# Shaping a minibinder against a RusA-like endonuclease

The target is a Holliday junction resolvase RusA-like endonuclease from Alphaproteobacteria, possibly a single domain of it.

Target sequence: MTSIHITVPGTPQGKGRARFGNGRTYTPAKTVAYEGLIALAAEQAMGACEKLEGPVFLTITATFDIPKSRAKKVAKTMVNGIAWHTAKPDGDNILKAVGDGLNGIVWKDDSQVAFSKCMKMYGEKPGLDILVEVLP

Starting design: DEFLLFMQEFLAGPDEGLVAEFRRFLRAQSRRELRRYKRMLRRAKRYLRRRIGDPGDLEELENQVDLMAEQIDEV

Predicted complex (target, then binder):
Amino acid sequence: MTSIHITVPGTPQGKGRARFGNGRTYTPAKTVAYEGLIALAAEQAMGACEKLEGPVFLTITATFDIPKSRAKKVAKTMVNGIAWHTAKPDGDNILKAVGDGLNGIVWKDDSQVAFSKCMKMYGEKPGLDILVEVLP
Amino acid sequence: DEFLLFMQEFLAGPDEGLVAEFRRFLRAQSRRELRRYKRMLRRAKRYLRRRIGDPGDLEELENQVDLMAEQIDEV
């Protein structure tokens, strides 16, 4: 099974809402910066590997820092030893940011993603762990 | 990995101490690593030039990438 593992440091972000001004639609600067960071991490992980062809499975694990004010609540809501993150940003917005960041680097177009999931959890090392798999 | 964290911080707006921290980080890197970081910054700049966004915001992001590249050149 061919797979690519990409690690993006920093607090996970979702794709921001497009802004409208002066007759044009803009992607927010914060979103542009984060998608660029994802793209660079993807280029590092790909190395000399050619873009993946055919259907791919995309798995994202988004890890967030535990705010001190929420430590007790997070502990109470653990399931099977995992502290799940149930606040903003939404998982679908994280998927959009990653999909846009990987376009033209890991794959030609994110239409190739046949299966995707985004898991959000609390942990000590905030960041994204992105796994892209091609079936043998 | 640590370089990508510096990029994230620079793009979010550097403070007075961030540049000094980045220079210390760079001095610990090999010349091979510094060349790799320069390539990454060039790719980031090309990415920003191709995005549709507020021209002032995009120019500011490009300025931060240029600032990082200047630090590498000075090491």

The starting design is a helical minibinder of 75 residues with no reliable placement on the target. Every structure and binding change here is computed by a model, and none is measured. Each round mutates the incumbent, meaning the best design so far.

## Binder helices 3 and 4

Q: If D57E goes into the binder, is the complex more or less stable?

A: Less stable, by prediction, so the starting design stays. The mutation lengthens an acidic side chain in helix 4, but neither version docks reliably, leaving no contacts to explain the loss.

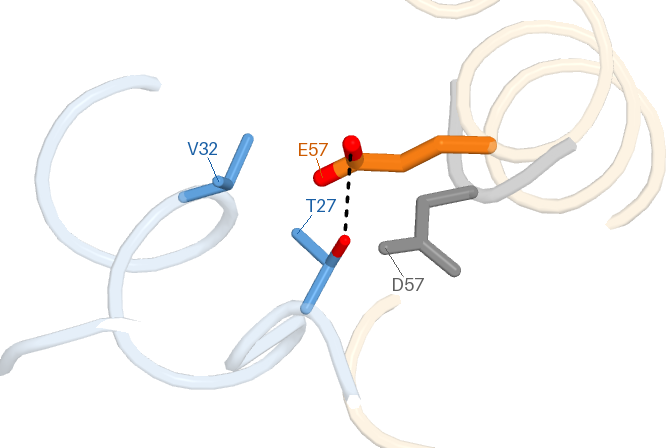
D57E near target Thr27 and Val32, with the old binder laid onto the new pose, the old side chain gray, the new one orange and target residues blue. Each close-up shows one of several predicted models, with close polar atoms joined by dashes; only those that persist from model to model count as bonds in the text.

Q: Is M40Y a gain or a loss for binding?

A: A predicted loss, and it is dropped. A flexible methionine in helix 3 becomes a polar aromatic. Placement remains uncertain, and so does the cause.

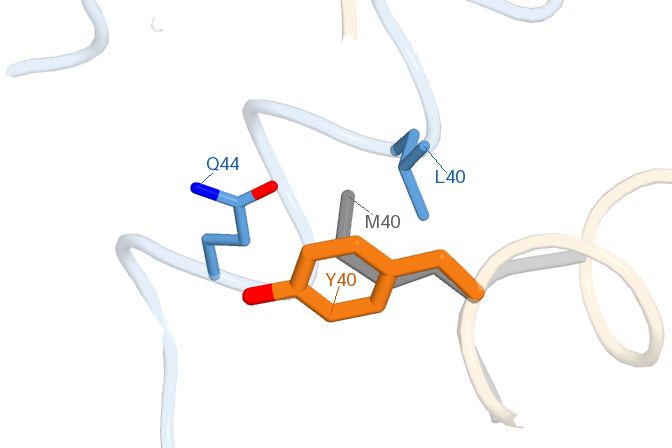
M40Y beside target Leu40 and Gln44.

## The binder's connecting loop and N-terminus

Q: Would I52A tighten or loosen the grip on the target?

A: Neither, the model suggests, so Ile52 stays. With alanine, this loop position makes a backbone-to-backbone hydrogen bond with target Thr27, but that brings no overall advantage.

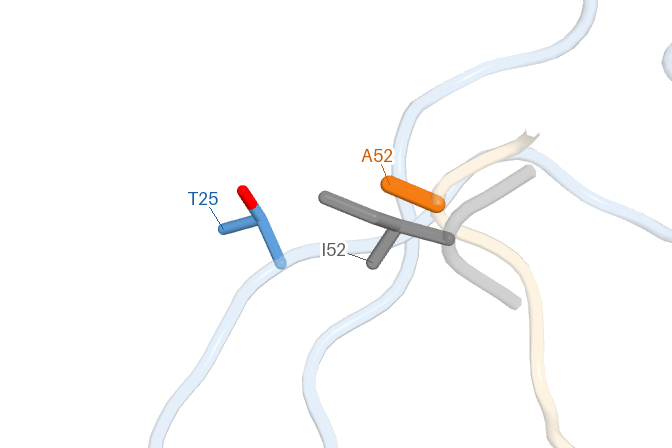
I52A with target Thr25.

Q: After D1N, does binding go down?

A: No, it is predicted to stay level. Neutralising the first side chain leaves the binder's placement unresolved, and the mutation is not kept.

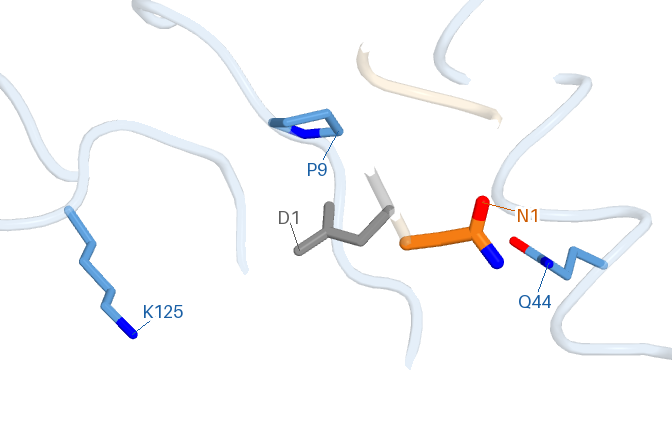
D1N near target Pro9, Gln44 and Lys125.

Q: Is I52L with D54E affinity-enhancing, affinity-reducing or affinity-neutral?

A: Affinity-neutral, as computed. Both loop mutations conserve their chemistry, one hydrophobic and one acidic, and no dependable pose emerges. The incumbent stands.

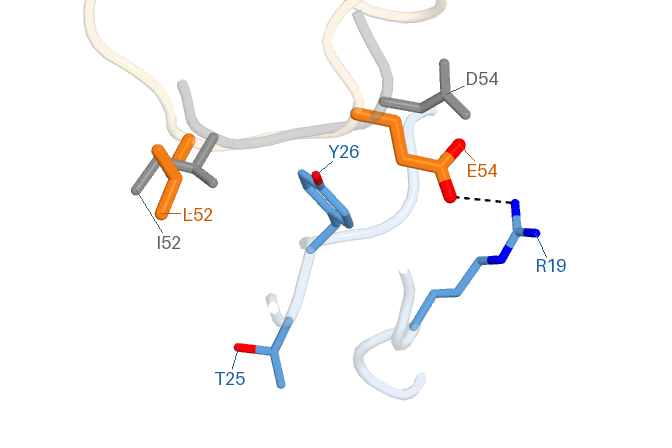
I52L and D54E with target Arg19, Thr25 and Tyr26.

Q: Does D1F make the complex more or less stable?

A: Less stable in the model, and it is discarded. A large hydrophobic ring replaces the terminal aspartate, but without a trustworthy pose the reason stays open.

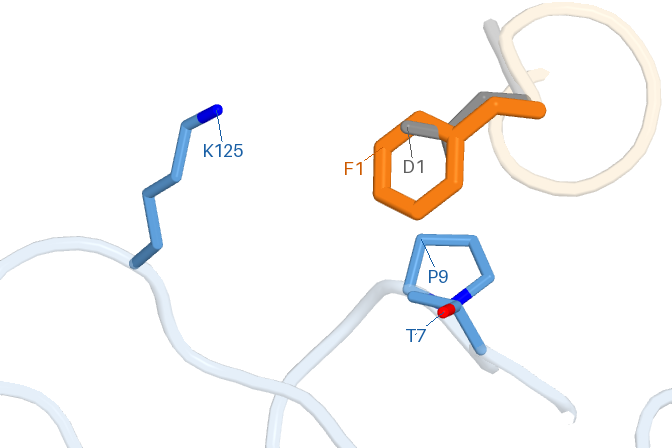
D1F near target Thr7, Pro9 and Lys125.

Q: Do R36Q and G53I together amount to a gain or a loss?

A: A large predicted gain, and both enter the incumbent. The binder now has a defined pose, with Ile53 resting against target Tyr26 and Gln36 just grazing target Gln44. Isoleucine offers the aromatic ring a hydrophobic surface that glycine lacks and may stiffen the loop. Removing the arginine could also help, so the credit cannot be divided.

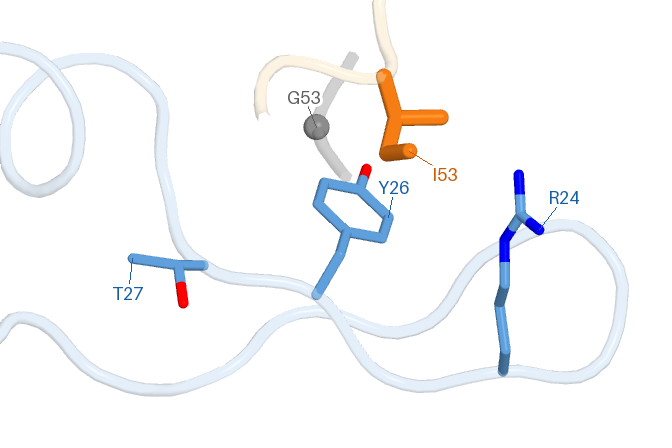
G53I with target Arg24, Tyr26 and Thr27.

## Along the target's helix

Q: Would L61F tighten or loosen the grip?

A: Loosen it greatly, by prediction, so it is rejected. Binder Leu61 lies against target Ala29, whereas the phenylalanine variant has no reliable pose. The rigid ring may fit this spot poorly in this incumbent.

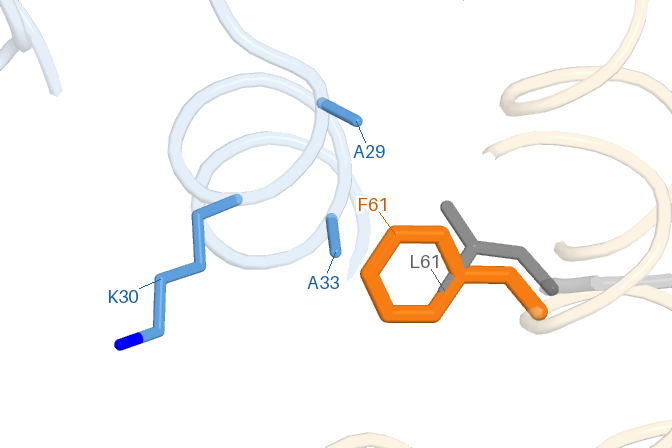
L61F beside target Ala29, Lys30 and Ala33.

Q: After L4T and Y47L, does binding go down?

A: Yes, computed binding falls sharply, and neither is kept. Binder Leu4 meets target Pro9, Leu40 and Ala41, while binder Tyr47 spans target Val32, Glu35, Gly36 and Ala39. With both mutated, the pose becomes uncertain. Threonine offers less hydrophobic surface, and leucine probably covers the shallow patch at target Gly36 less well than a broad ring. Either could be responsible.

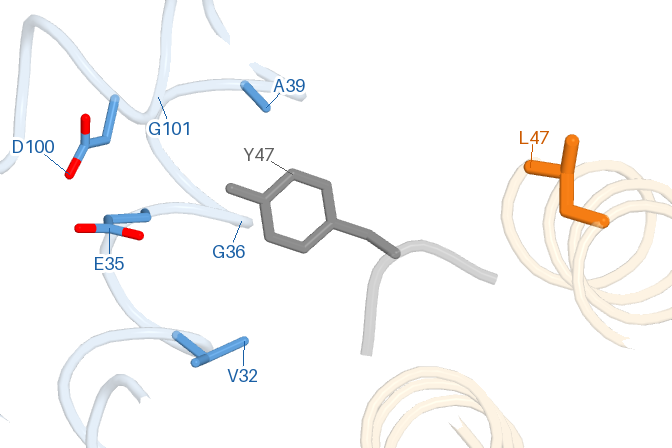
Y47L laid onto the earlier design's pose, with target Val32, Glu35, Gly36, Ala39, Asp100 and Gly101.

Q: Does A44V with L61Y enhance affinity, reduce it or leave it alone?

A: It enhances predicted affinity, and both carry forward. Binder Ala44 only brushes target Leu40, while Val44 sits against target Gly36. Binder Tyr61 keeps leucine's contact with target Ala29 and adds Ala33, and binder Leu11 picks up target Leu37. The larger side chains plausibly fill space above small target residues, though neither is tested alone.

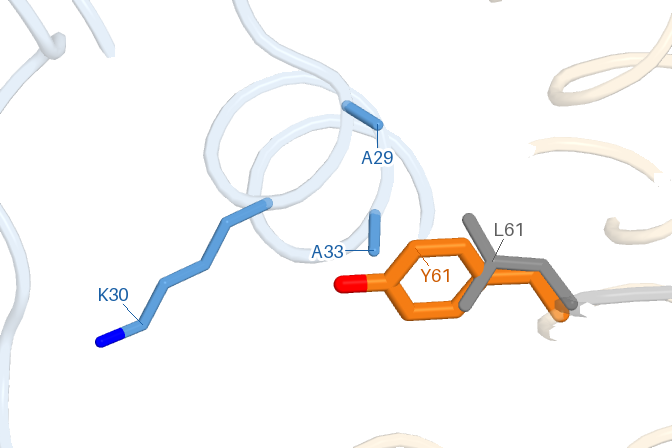
L61Y beside target Ala29, Lys30 and Ala33.

## The two ends of the interface

Q: With D1S in the binder, is the complex more or less stable?

A: More stable, the model says, and Ser1 joins the incumbent. Asp1 skims target Pro9 and Gln44, while serine skims only Pro9. Binder Leu4 also takes over from Leu11 against target Leu37. A small, uncharged residue may let helix 1 settle better, but these faint changes explain little.

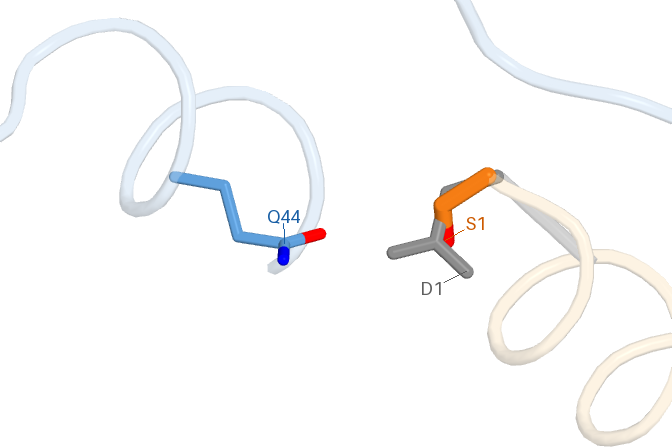
D1S with target Gln44.

Q: Is D57L with Y61F a gain or a loss?

A: A heavy predicted loss, leaving the incumbent in place. Binder Asp57 and Tyr61 both touch target Ala29, with the tyrosine also reaching Ala33, and the variant no longer docks reliably. Both mutations strip polar groups, which this edge may need. Phenylalanine's earlier showing at 61 fits that reading, although no hydrogen bond from Tyr61 to the target is evident.

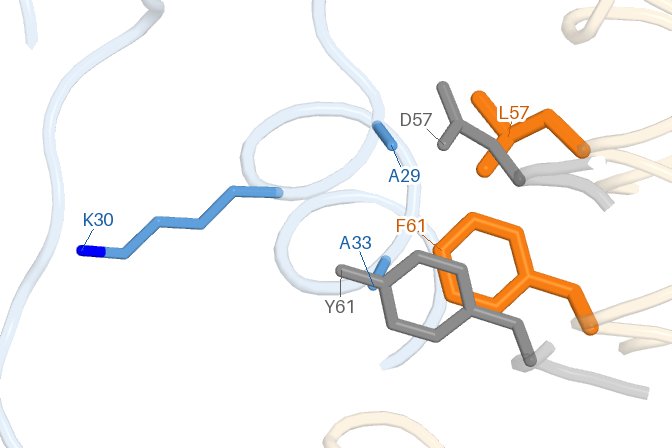
D57L and Y61F near target Ala29, Lys30 and Ala33.

Q: Would Q36D tighten or loosen the hold?

A: Neither, by prediction, so binder Gln36 stays. Its glancing contact with target Gln44 disappears with aspartate, while binder Val44 gains target Leu40. The glutamine's own contact therefore seems to matter little.

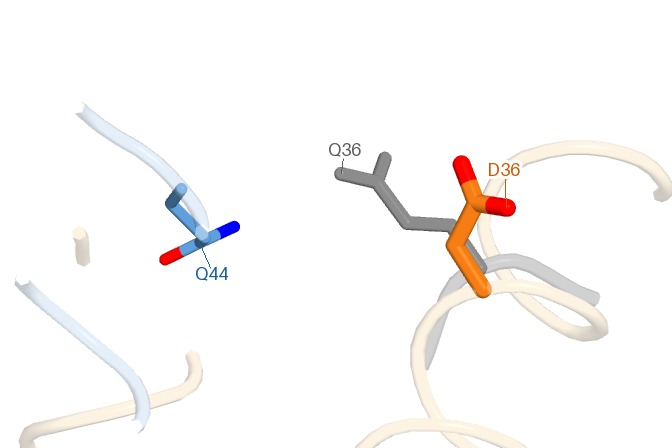
Q36D with target Gln44.

## The binder's loop and its flanking helices

Q: After I52F, does binding go down?

A: Yes, steeply in the model, and Ile52 is retained. The isoleucine nestles against target Ala29 and Val32, while phenylalanine leaves the placement unsettled. The ring may be too bulky. Alanine and leucine make little difference in earlier rounds, though on a design that lacks a firm pose.

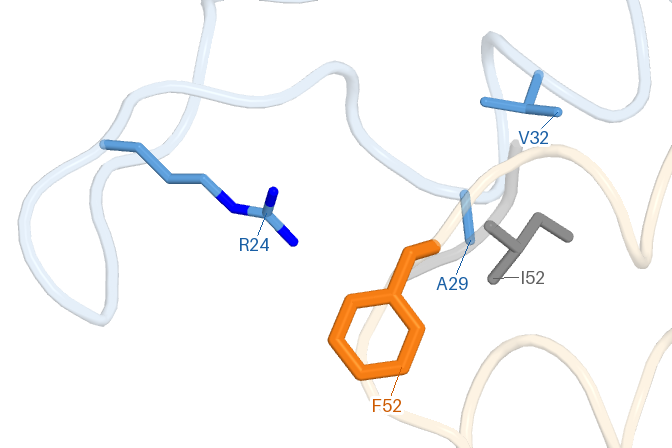
I52F laid onto the earlier design's pose, with target Arg24, Ala29 and Val32.

Q: Is V44L with R51I affinity-enhancing, affinity-reducing or affinity-neutral?

A: Strongly affinity-reducing, as computed, so both are dropped. Binder Val44 lies against target Gly36 and binder Arg51 against target Val32, but the variant has no dependable pose. Leucine might crowd the closely spaced helices, or isoleucine might lack arginine's reach, and this round cannot separate the two.

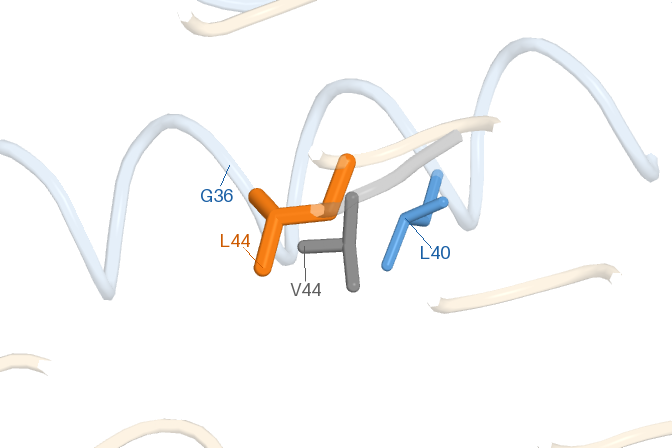
V44L beside target Gly36 and Leu40.

Q: If I53G and Y61L go in together, is the complex more or less stable?

A: Far less stable, by prediction, and the incumbent holds. Both restore starting residues. Gly53 gives up target Tyr26, and Leu61 keeps target Ala29 but loses Ala33. A new contact between binder Val44 and target Leu40 evidently does not compensate. The lost packing probably matters, though each position's share is unknown.

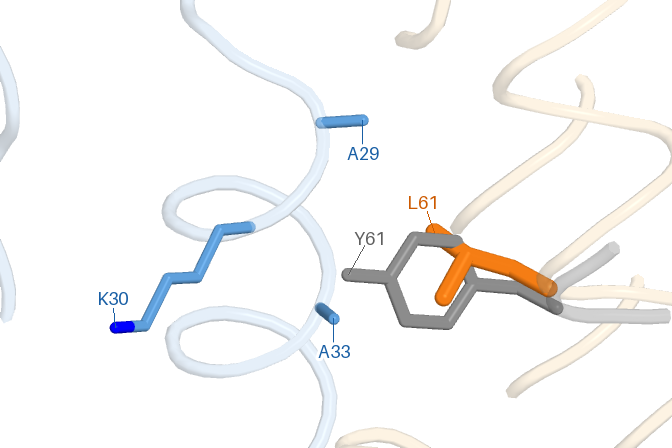
Y61L beside target Ala29, Lys30 and Ala33.

Q: Is M40W a gain or a loss for binding?

A: A predicted gain, and it is kept. Like methionine, binder Trp40 leans on target Leu40 and Gln44, presumably covering them more broadly. Binder Ser1 gains a hydrogen bond to target Gln44, binder Gln8 reaches target Pro9, and binder Val44 shifts from target Gly36 to Leu40. Tyrosine at this position sets the starting design back, so the benefit may depend on tryptophan's shape or on an established interface.

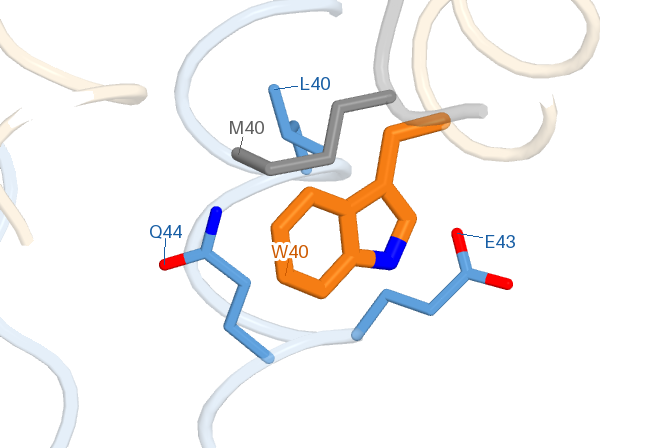
M40W with target Leu40, Glu43 and Gln44.

## The whole interface

The best design carries D1S, R36Q, M40W, A44V, G53I and L61Y. It is predicted to bind far better than the start, and its interface is modelled with confidence.

Final sequence: SEFLLFMQEFLAGPDEGLVAEFRRFLRAQSRRELRQYKRWLRRVKRYLRRRIIDPGDLEEYENQVDLMAEQIDEV

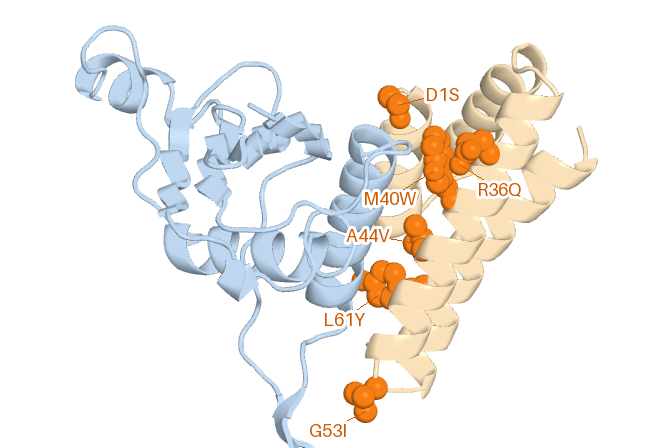
The final complex, with the target pale blue, the binder pale orange and side chains that differ from the start as orange spheres.

The predictions favor a largely hydrophobic face laid along the target helix from Ala29 to Gln44. Binder Phe3, Leu4, Met7, Trp40 and Val44 gather around target Leu40, while binder Leu4, Leu5 and Gln8 cover target Pro9. In the middle, the binder's broad Tyr47 joins Leu48, Arg51 and Ile52 around target Val32, and binder Arg43 forms a salt bridge with target Glu43. Several of these residues are never varied, so their roles rest on the modelled structure alone.

On the binder, the favored pattern is a small polar residue at 1, tryptophan at 40, compact branched side chains at 44 and 52, a hydrophobe at 53 for target Tyr26, and Asp57 with Tyr61 beside target Ala29. Position 36 accepts glutamine or aspartate. The predictions argue against phenylalanine at 52 or 61, and against the paired changes that trim Leu4 and Tyr47, enlarge Val44 while replacing Arg51, or surrender Ile53 and Tyr61.